Q: The target is a TRAM domain-containing protein from Calditrichota bacterium.

Target sequence: MSCKKRSPLKKNLGHIGEIHEIILEAQTTAKSENHFQGRDEGNKIVIIPSGPYGKGQAVAARIMEATPHVLKGQVVSFEA

Starting antibody Fv, each chain numbered sequentially: VH: EVQLLESGGGLVQPGGSLRLSCAASGFTFSTHMLSWVRQAPGKGLEWVSTINHNGSLKYDAESVKGRFTISRDNSKNTLYLQMNSLRAEDTAVYYCAKLAWFKLYDDDDENSGPWGQGTLVTVSS VL: QSALTQPRSVSGSPGQSVTISCTGTRSDVGGLTFVSWYQQHPGKAPKVIIYDVNKRPSGVPDRFSGSKSGNTASLTISGLQAEDEADYYCSAFVDFKYLFGGGTKVTVL

This is the structural model for those sequences.
């Protein structure tokens, strides 16, 4: 039997409920102007809704859903 | 294509119990959070409870905390609400709700976040 | 008490535009991060007409539009039609909980 790695989705789902610090980069796609992309301390991509914060800012986000590719969260605190 | 169908509503006396079910199809059930929302006759919408994808996190409105228990069976694509110690003010249509987030990739189980048609719970002596 | 503030009613004549406001707090990180709007005709289940602030589900006419500025979201119905007469609820989803407005009755004169 070959060595098995955790699926990206199963690993990402394990983060749901956690609070991650993310550094905001930019919006992630041409399909949505309502979102920012950031990276957490583990270099995972975290997508959050747009808000009164911007590129380069550190925010704390609760992870609420996941895909195989990204974490989806909502900011719970940030410095204005 | 996303469908949610609530069942298990009915007439029950105060202090009684009832279990609601929500059958889901058209999306990957085991990766999504789900909620119950209710509406008393002639009133607005009220959030009841939310459960995460695997049931490890559950959140209840204060008005139902300790009396209602949200749960899920991912092998059956079914959400549940166990309702105990029912009161007259619990009389409402109960809806199963899926949050419509945002679409990032073509393979996301994205949808508008439809609710079911609801199931009526009447608590009356 | 509703977590989000909506007007109790608005009215317009056919063909006019009406706008419904929905106000939250800044403490919810911009107030309205997962804003959705629901339309409910009498005796019917609520139907989502706007999600993610300004996205329309398939089958919702483009005369329905959403926007957000600060802690206030808005639903605008342009080209008002008789079938738009219904109750409209805003919602936000914050930290695993729905917040709802108290609802706004739209009357078509």

A: All structures and outcomes here are computed, and none reflects a measured affinity.

Q: The first trial changes heavy-chain Asn52 to Thr in CDR-H2 and light-chain Phe93 to Leu in CDR-L3. Asn52 grazes target Ile16, while Phe93 lies against Met64 and forms a backbone hydrogen bond with Gln74. What happens?

A: Computed binding goes up, and this becomes the working design. The new residues keep the same contacts, and heavy-chain Met33 leaves target Met64, so the contacts do not explain the gain.

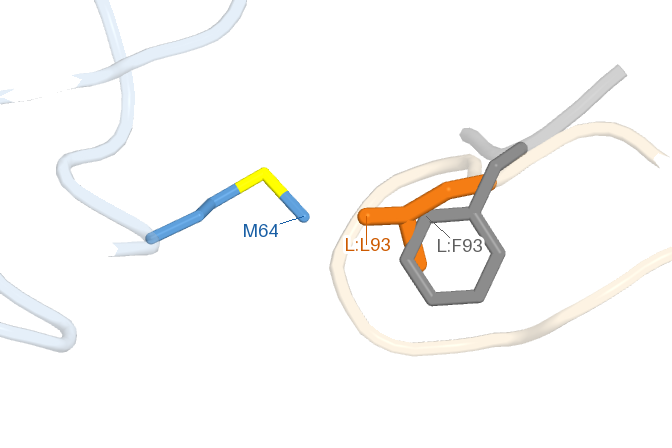
Light-chain Phe93 to Leu beside target Met64, with the old side chain gray, the new one orange and the target blue. The close-ups each come from a single predicted structure, whose polar contacts are dashed; some don't hold up in repeat predictions, and the text doesn't count them.

Q: What about heavy-chain Asp107 to Leu, where CDR-H3 brushes target Thr67, with light-chain Leu93, on Met64, back to Phe?

A: That ranks lower, so the working design stays. Leu107 gains a backbone hydrogen bond with target Thr67 and rests on His69 and Val70, while Phe93 keeps Leu93's contacts. The reversal may be the cost, but it is not isolated.

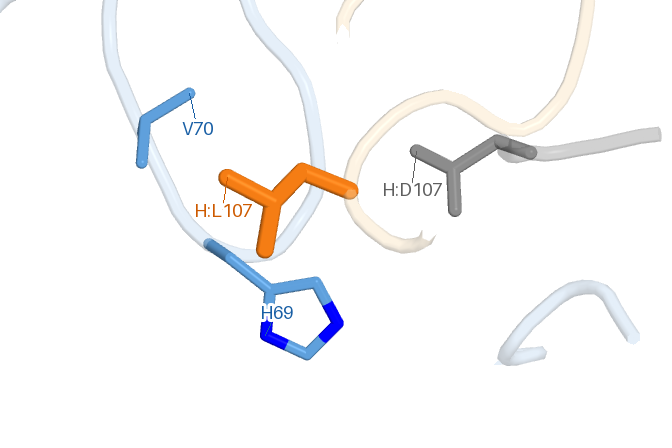
Heavy-chain Asp107 to Leu near target His69 and Val70, with the old binder overlaid on the new pose.

Q: Next come light-chain Ser27 to Leu and Asp95 to Leu. Ser27 in CDR-L1 has no stable contact; Asp95 in CDR-L3 forms a salt bridge with target Arg62 and a backbone hydrogen bond with Gln74.

A: Predicted binding is greatly reduced. Leu27 also lacks stable contact, and Leu95 keeps only the backbone bond. The pose shifts, breaking light-chain hydrogen bonds to target Asn34. Losing the charge that pairs with Arg62 is the likely cause.

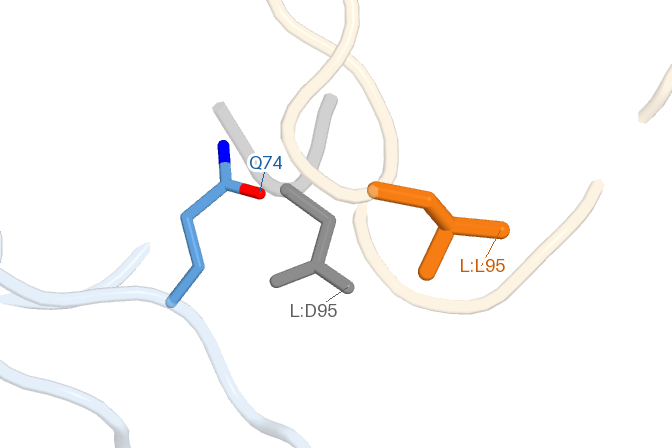
Light-chain Asp95 to Leu near target Gln74, with the old binder overlaid on the new pose.

Q: And heavy-chain Asp106 to Glu with light-chain Phe96 to Leu? Asp106 in CDR-H3 makes no lasting contact, while Phe96 in CDR-L3 covers target Ile16, Gly17, Arg62 and Met64.

A: Computed binding goes down sharply. Glu106 stays uninvolved. Leu96 reaches target Gln74 but leaves Ile16 and Gly17, and light-chain Asp95 loses its salt bridge. The ring may both cover this patch and hold its neighbor in place.

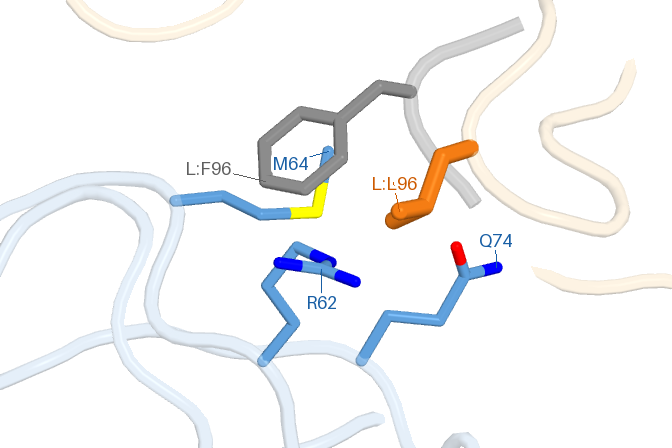
Light-chain Phe96 to Leu near target Arg62, Met64 and Gln74, with the old binder overlaid on the new pose.

Q: Heavy-chain Phe102 in CDR-H3 nestles among target His35, Ile47, Pro49 and Lys72, with a backbone hydrogen bond to Lys72. How does Phe102 to Tyr fare with light-chain Phe96 to Trp?

A: It ranks far lower, with no reliable pose to inspect. Both side chains grow, so crowding is possible at either site.

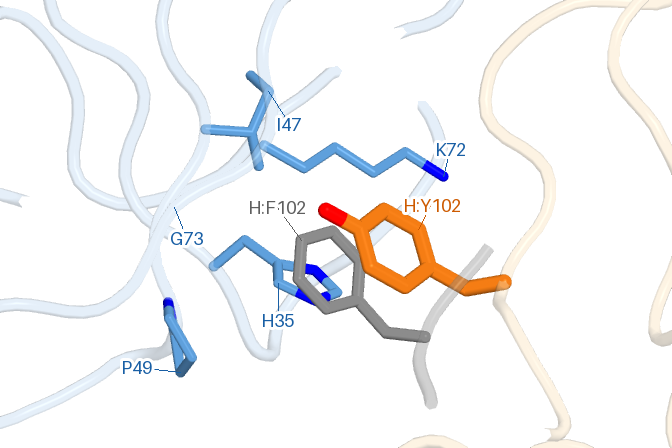
Heavy-chain Phe102 to Tyr, with target His35, Ile47, Pro49 and Lys72.

Q: Suppose light-chain Phe96 to Leu accompanies heavy-chain Tyr105 to His, at a CDR-H3 position now without stable contact.

A: Predicted binding is much reduced. His105 meets target Lys31, but Leu96 misses Ile16 and Gly17, and light-chain Asp95 again loses Arg62. The same losses with a different partner substitution point toward position 96.

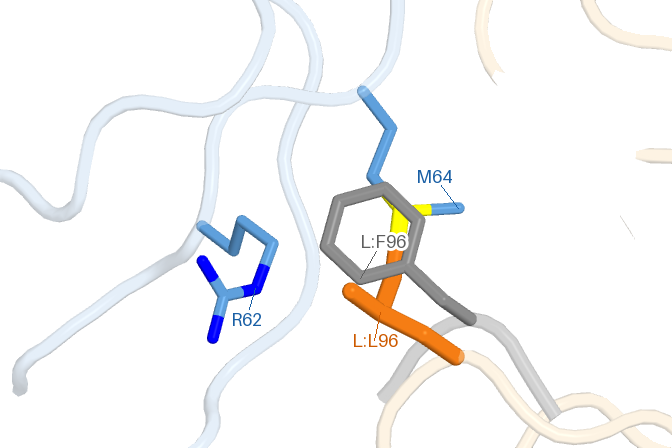
Light-chain Phe96 to Leu near target Arg62 and Met64, with the old binder overlaid on the new pose.

Q: What follows from heavy-chain Phe102 to Asn, by target Ile47, and light-chain Phe96 to Ile, by Met64?

A: Computed binding goes down steeply, and the binder's placement is uncertain. Small, polar Asn and branched Ile may both be poor replacements for a broad, flat ring.

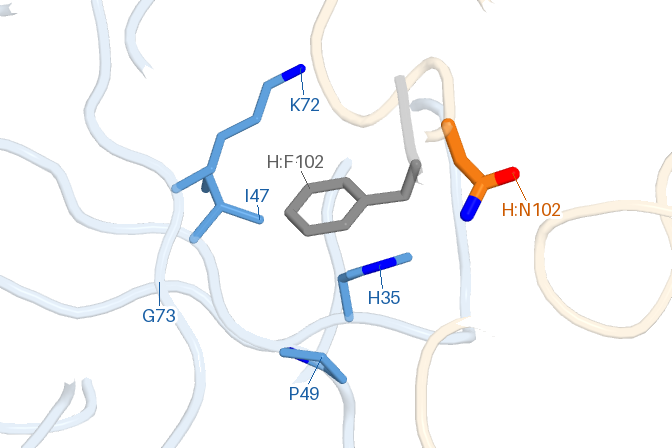
Heavy-chain Phe102 to Asn, with target His35, Ile47, Pro49 and Lys72.

Q: How about heavy-chain Phe102 to Thr with light-chain Asp95 to Gln, changing the partners of target Ile47 and Arg62?

A: The pair ranks much lower. Thr102 hydrogen-bonds to target His35 and retains Lys72, but loses Ile47 and Pro49. Neutral Gln95 has no salt bridge and only skims Gln74. Polarity alone seems not to replace the lost packing and charge.

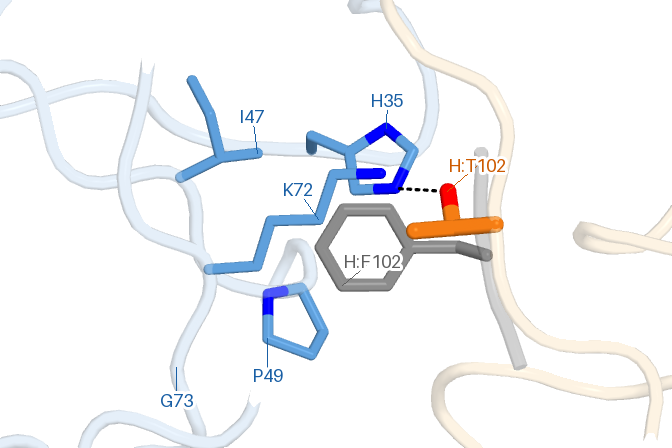
Heavy-chain Phe102 to Thr, with target His35, Ile47, Pro49 and Lys72.

Q: And heavy-chain Phe102 to Tyr, by target His35, with light-chain Phe96 to Leu, by Ile16?

A: Predicted binding is strongly reduced, and no dependable pose emerges. Leu96 also fares poorly with other partners, so this says little about tyrosine's extra hydroxyl.

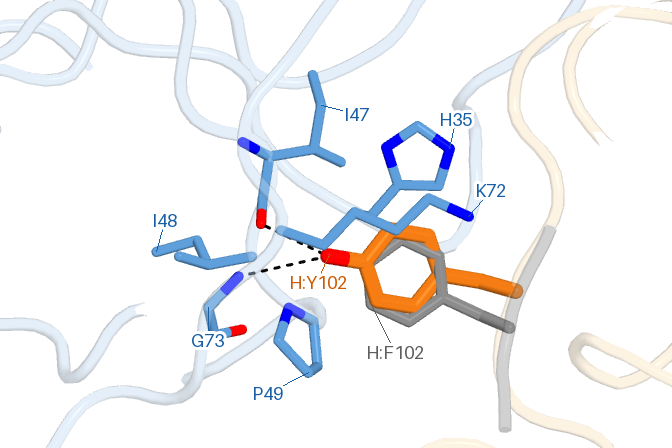
Heavy-chain Phe102 to Tyr, with target His35, Ile47, Ile48, Pro49 and Lys72.

Q: Heavy-chain Leu104 in CDR-H3 leans on target Ile47, and light-chain Lys55 in CDR-L2 grazes Asn34. What do Leu104 to Ile and Lys55 to Asn do?

A: Predicted binding is essentially unchanged, and neither is kept. Ile104 holds target Ile47 and adds Lys72, while Asn55 remains marginal. A similar hydrophobic side chain apparently serves as well at 104.

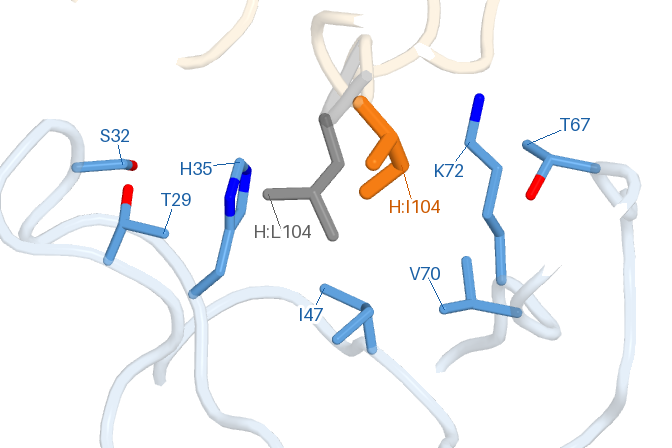
Heavy-chain Leu104 to Ile, with target His35, Ile47, Val70 and Lys72.

Q: Then heavy-chain Phe102 to Thr, by target Pro49, comes with light-chain Phe96 to Ile, by Gly17.

A: This ranks far lower and yields no trustworthy pose. Thr102 still gives a pose when Phe96 is present, hinting that removing both rings leaves too little to seat the binder.

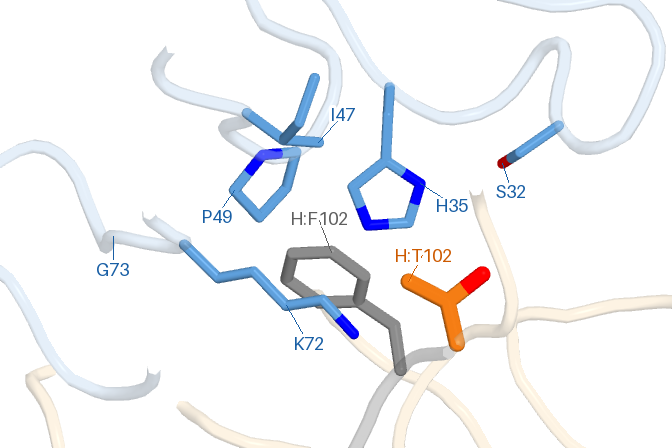
Heavy-chain Phe102 to Thr, with target Ser32, His35, Ile47, Pro49 and Lys72.

Q: What of heavy-chain Leu104 to Tyr, on target Ile47, with light-chain Lys55 to Arg, near Asn34?

A: It ranks about level, leaving the working design as it is. Tyr104 spreads across target Ser32, His35 and Ile47, while Arg55 only brushes Glu33 and Asn34. There seems to be room here, but little reward for filling it.

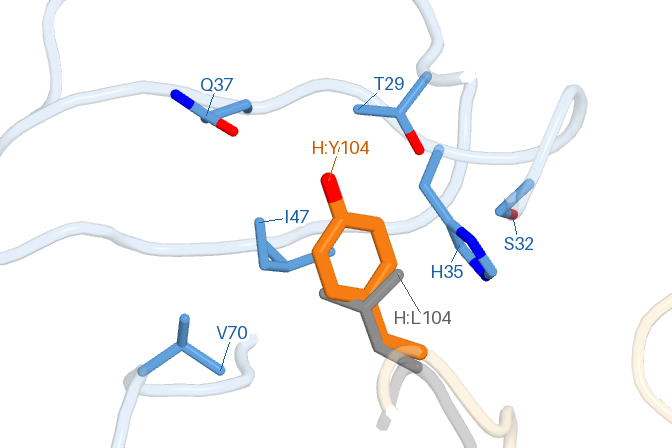
Heavy-chain Leu104 to Tyr, with target Ser32, His35, Gln37 and Ile47.

Q: And heavy-chain Asp107 to Gly, at the fringe by target Thr67, with light-chain Phe96 to Leu, over Met64?

A: Computed binding goes down a long way, with the pose unresolved. Glycine may loosen CDR-H3, compounding the loss of the ring.

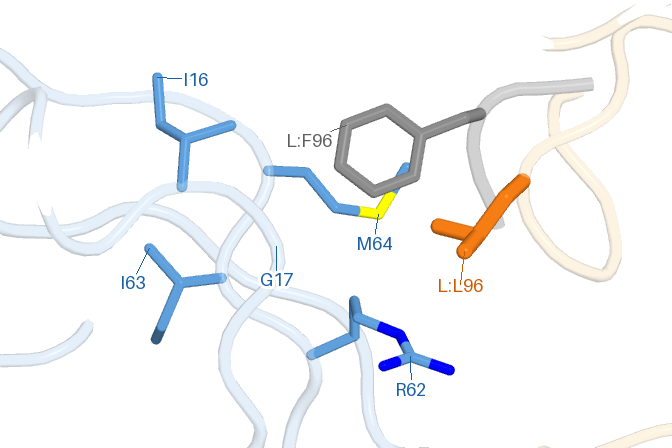
Light-chain Phe96 to Leu near target Ile16, Gly17, Arg62 and Met64, with the variant overlaid on the earlier pose.

Q: Heavy-chain Met33 in CDR-H1 now has no stable contact, and heavy-chain Lys103 in CDR-H3 skims target His35 and Lys72. What about Met33 to Arg with Lys103 to Gly?

A: Predicted binding is improved, and both substitutions enter the working design. Arg33 lies against target Glu65, forms a salt bridge with it and hydrogen-bonds to the Met64 backbone. Gly103 remains peripheral. The new charge pair is a plausible reason, though removing a positive charge near target Lys72 could also help.

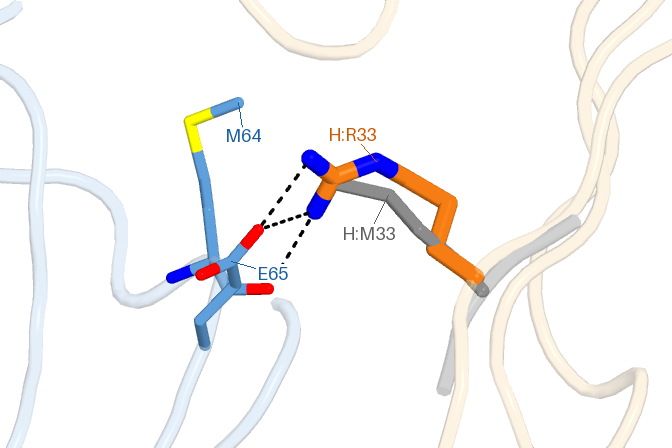
Heavy-chain Met33 to Arg beside target Met64 and Glu65.

Q: How do light-chain Val53 to Ala, where CDR-L2 grazes target Asn34, and light-chain Asp95 to Leu, opposite Arg62, compare?

A: They rank much lower. Ala53 still grazes Asn34, but Leu95 loses the salt bridge and hardly reaches target Gln74. The pose moves, and heavy-chain Arg33 loses its hydrogen bond to Met64, again suggesting that Asp95 helps orient the binder.

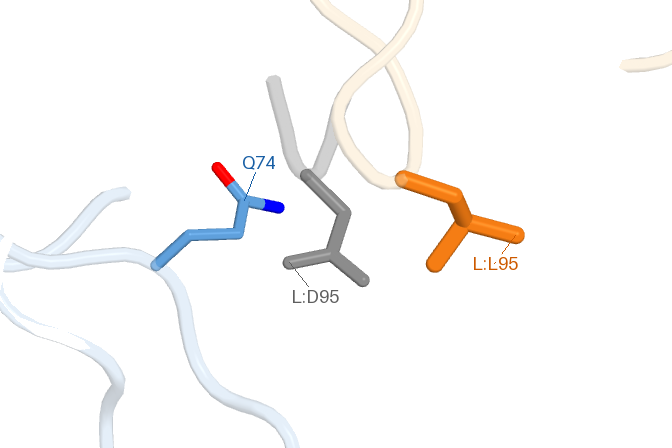
Light-chain Asp95 to Leu near target Gln74, with the old binder overlaid on the new pose.

Q: What about heavy-chain Gly103 to Leu with light-chain Val94 to Tyr in CDR-L3? Gly103 lightly touches target His35 and Lys72, and Val94 brushes Gln74.

A: Predicted binding is about unchanged, so neither is carried forward. Leu103 only skims target Lys72, and Tyr94 Gln74 and Val76. Heavy-chain Trp101 gains target Pro49 while light-chain Phe34 loses its packing, perhaps an even trade.

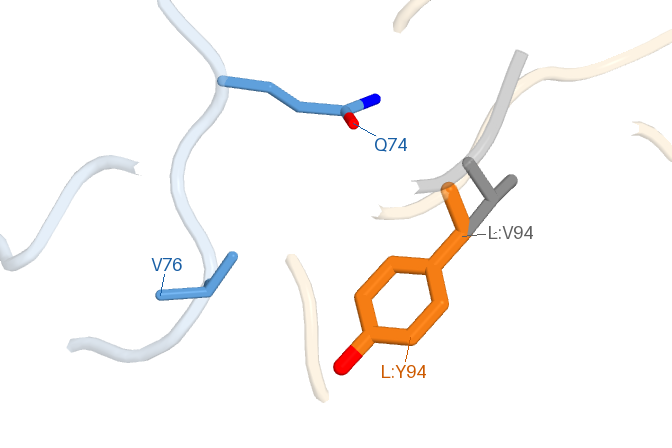
Light-chain Val94 to Tyr near target Gln74 and Val76.

Q: Which design is best overall?

A: The one with heavy-chain Met33 to Arg, Asn52 to Thr and Lys103 to Gly, plus light-chain Phe93 to Leu. It ranks far higher than the start, with a confidently predicted interface.

Final sequences: VH: EVQLLESGGGLVQPGGSLRLSCAASGFTFSTHRLSWVRQAPGKGLEWVSTITHNGSLKYDAESVKGRFTISRDNSKNTLYLQMNSLRAEDTAVYYCAKLAWFGLYDDDDENSGPWGQGTLVTVSS VL: QSALTQPRSVSGSPGQSVTISCTGTRSDVGGLTFVSWYQQHPGKAPKVIIYDVNKRPSGVPDRFSGSKSGNTASLTISGLQAEDEADYYCSALVDFKYLFGGGTKVTVL

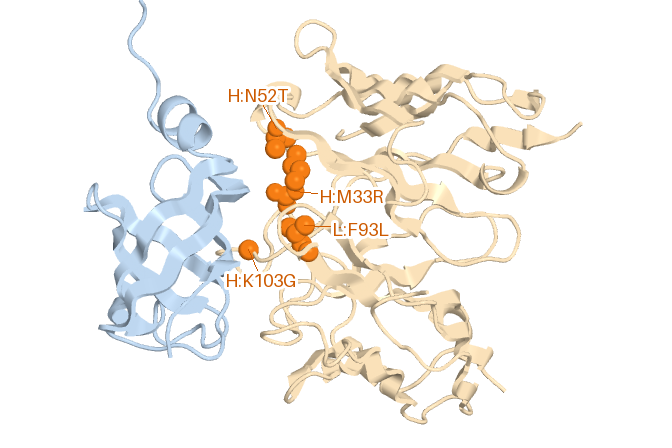
The final complex, with the target pale blue, the binder pale orange and the changed side chains as orange spheres.

Q: What does this target want from a binder?

A: The predictions favor complementary charges: light-chain Asp95 facing target Arg62, and heavy-chain Arg33 facing Glu65. They favor phenylalanine at light-chain 96, over target Ile16, Gly17 and Met64, and probably at heavy-chain 102, against His35, Ile47 and Pro49, although 102 only ever changes alongside light-chain 95 or 96.

Around these, heavy-chain Trp101 and light-chain Leu93 lie against target Met64, and light-chain Asp52 and Asn54 hydrogen-bond to Asn34. Heavy-chain 104 accepts Leu, Ile or Tyr, and extra bulk at the fringe brings no clear predicted gain. Since all substitutions come in pairs, individual credit is inferred, but the predictions consistently disfavor neutralizing light-chain Asp95 or replacing light-chain Phe96, whether with a smaller side chain or a larger ring.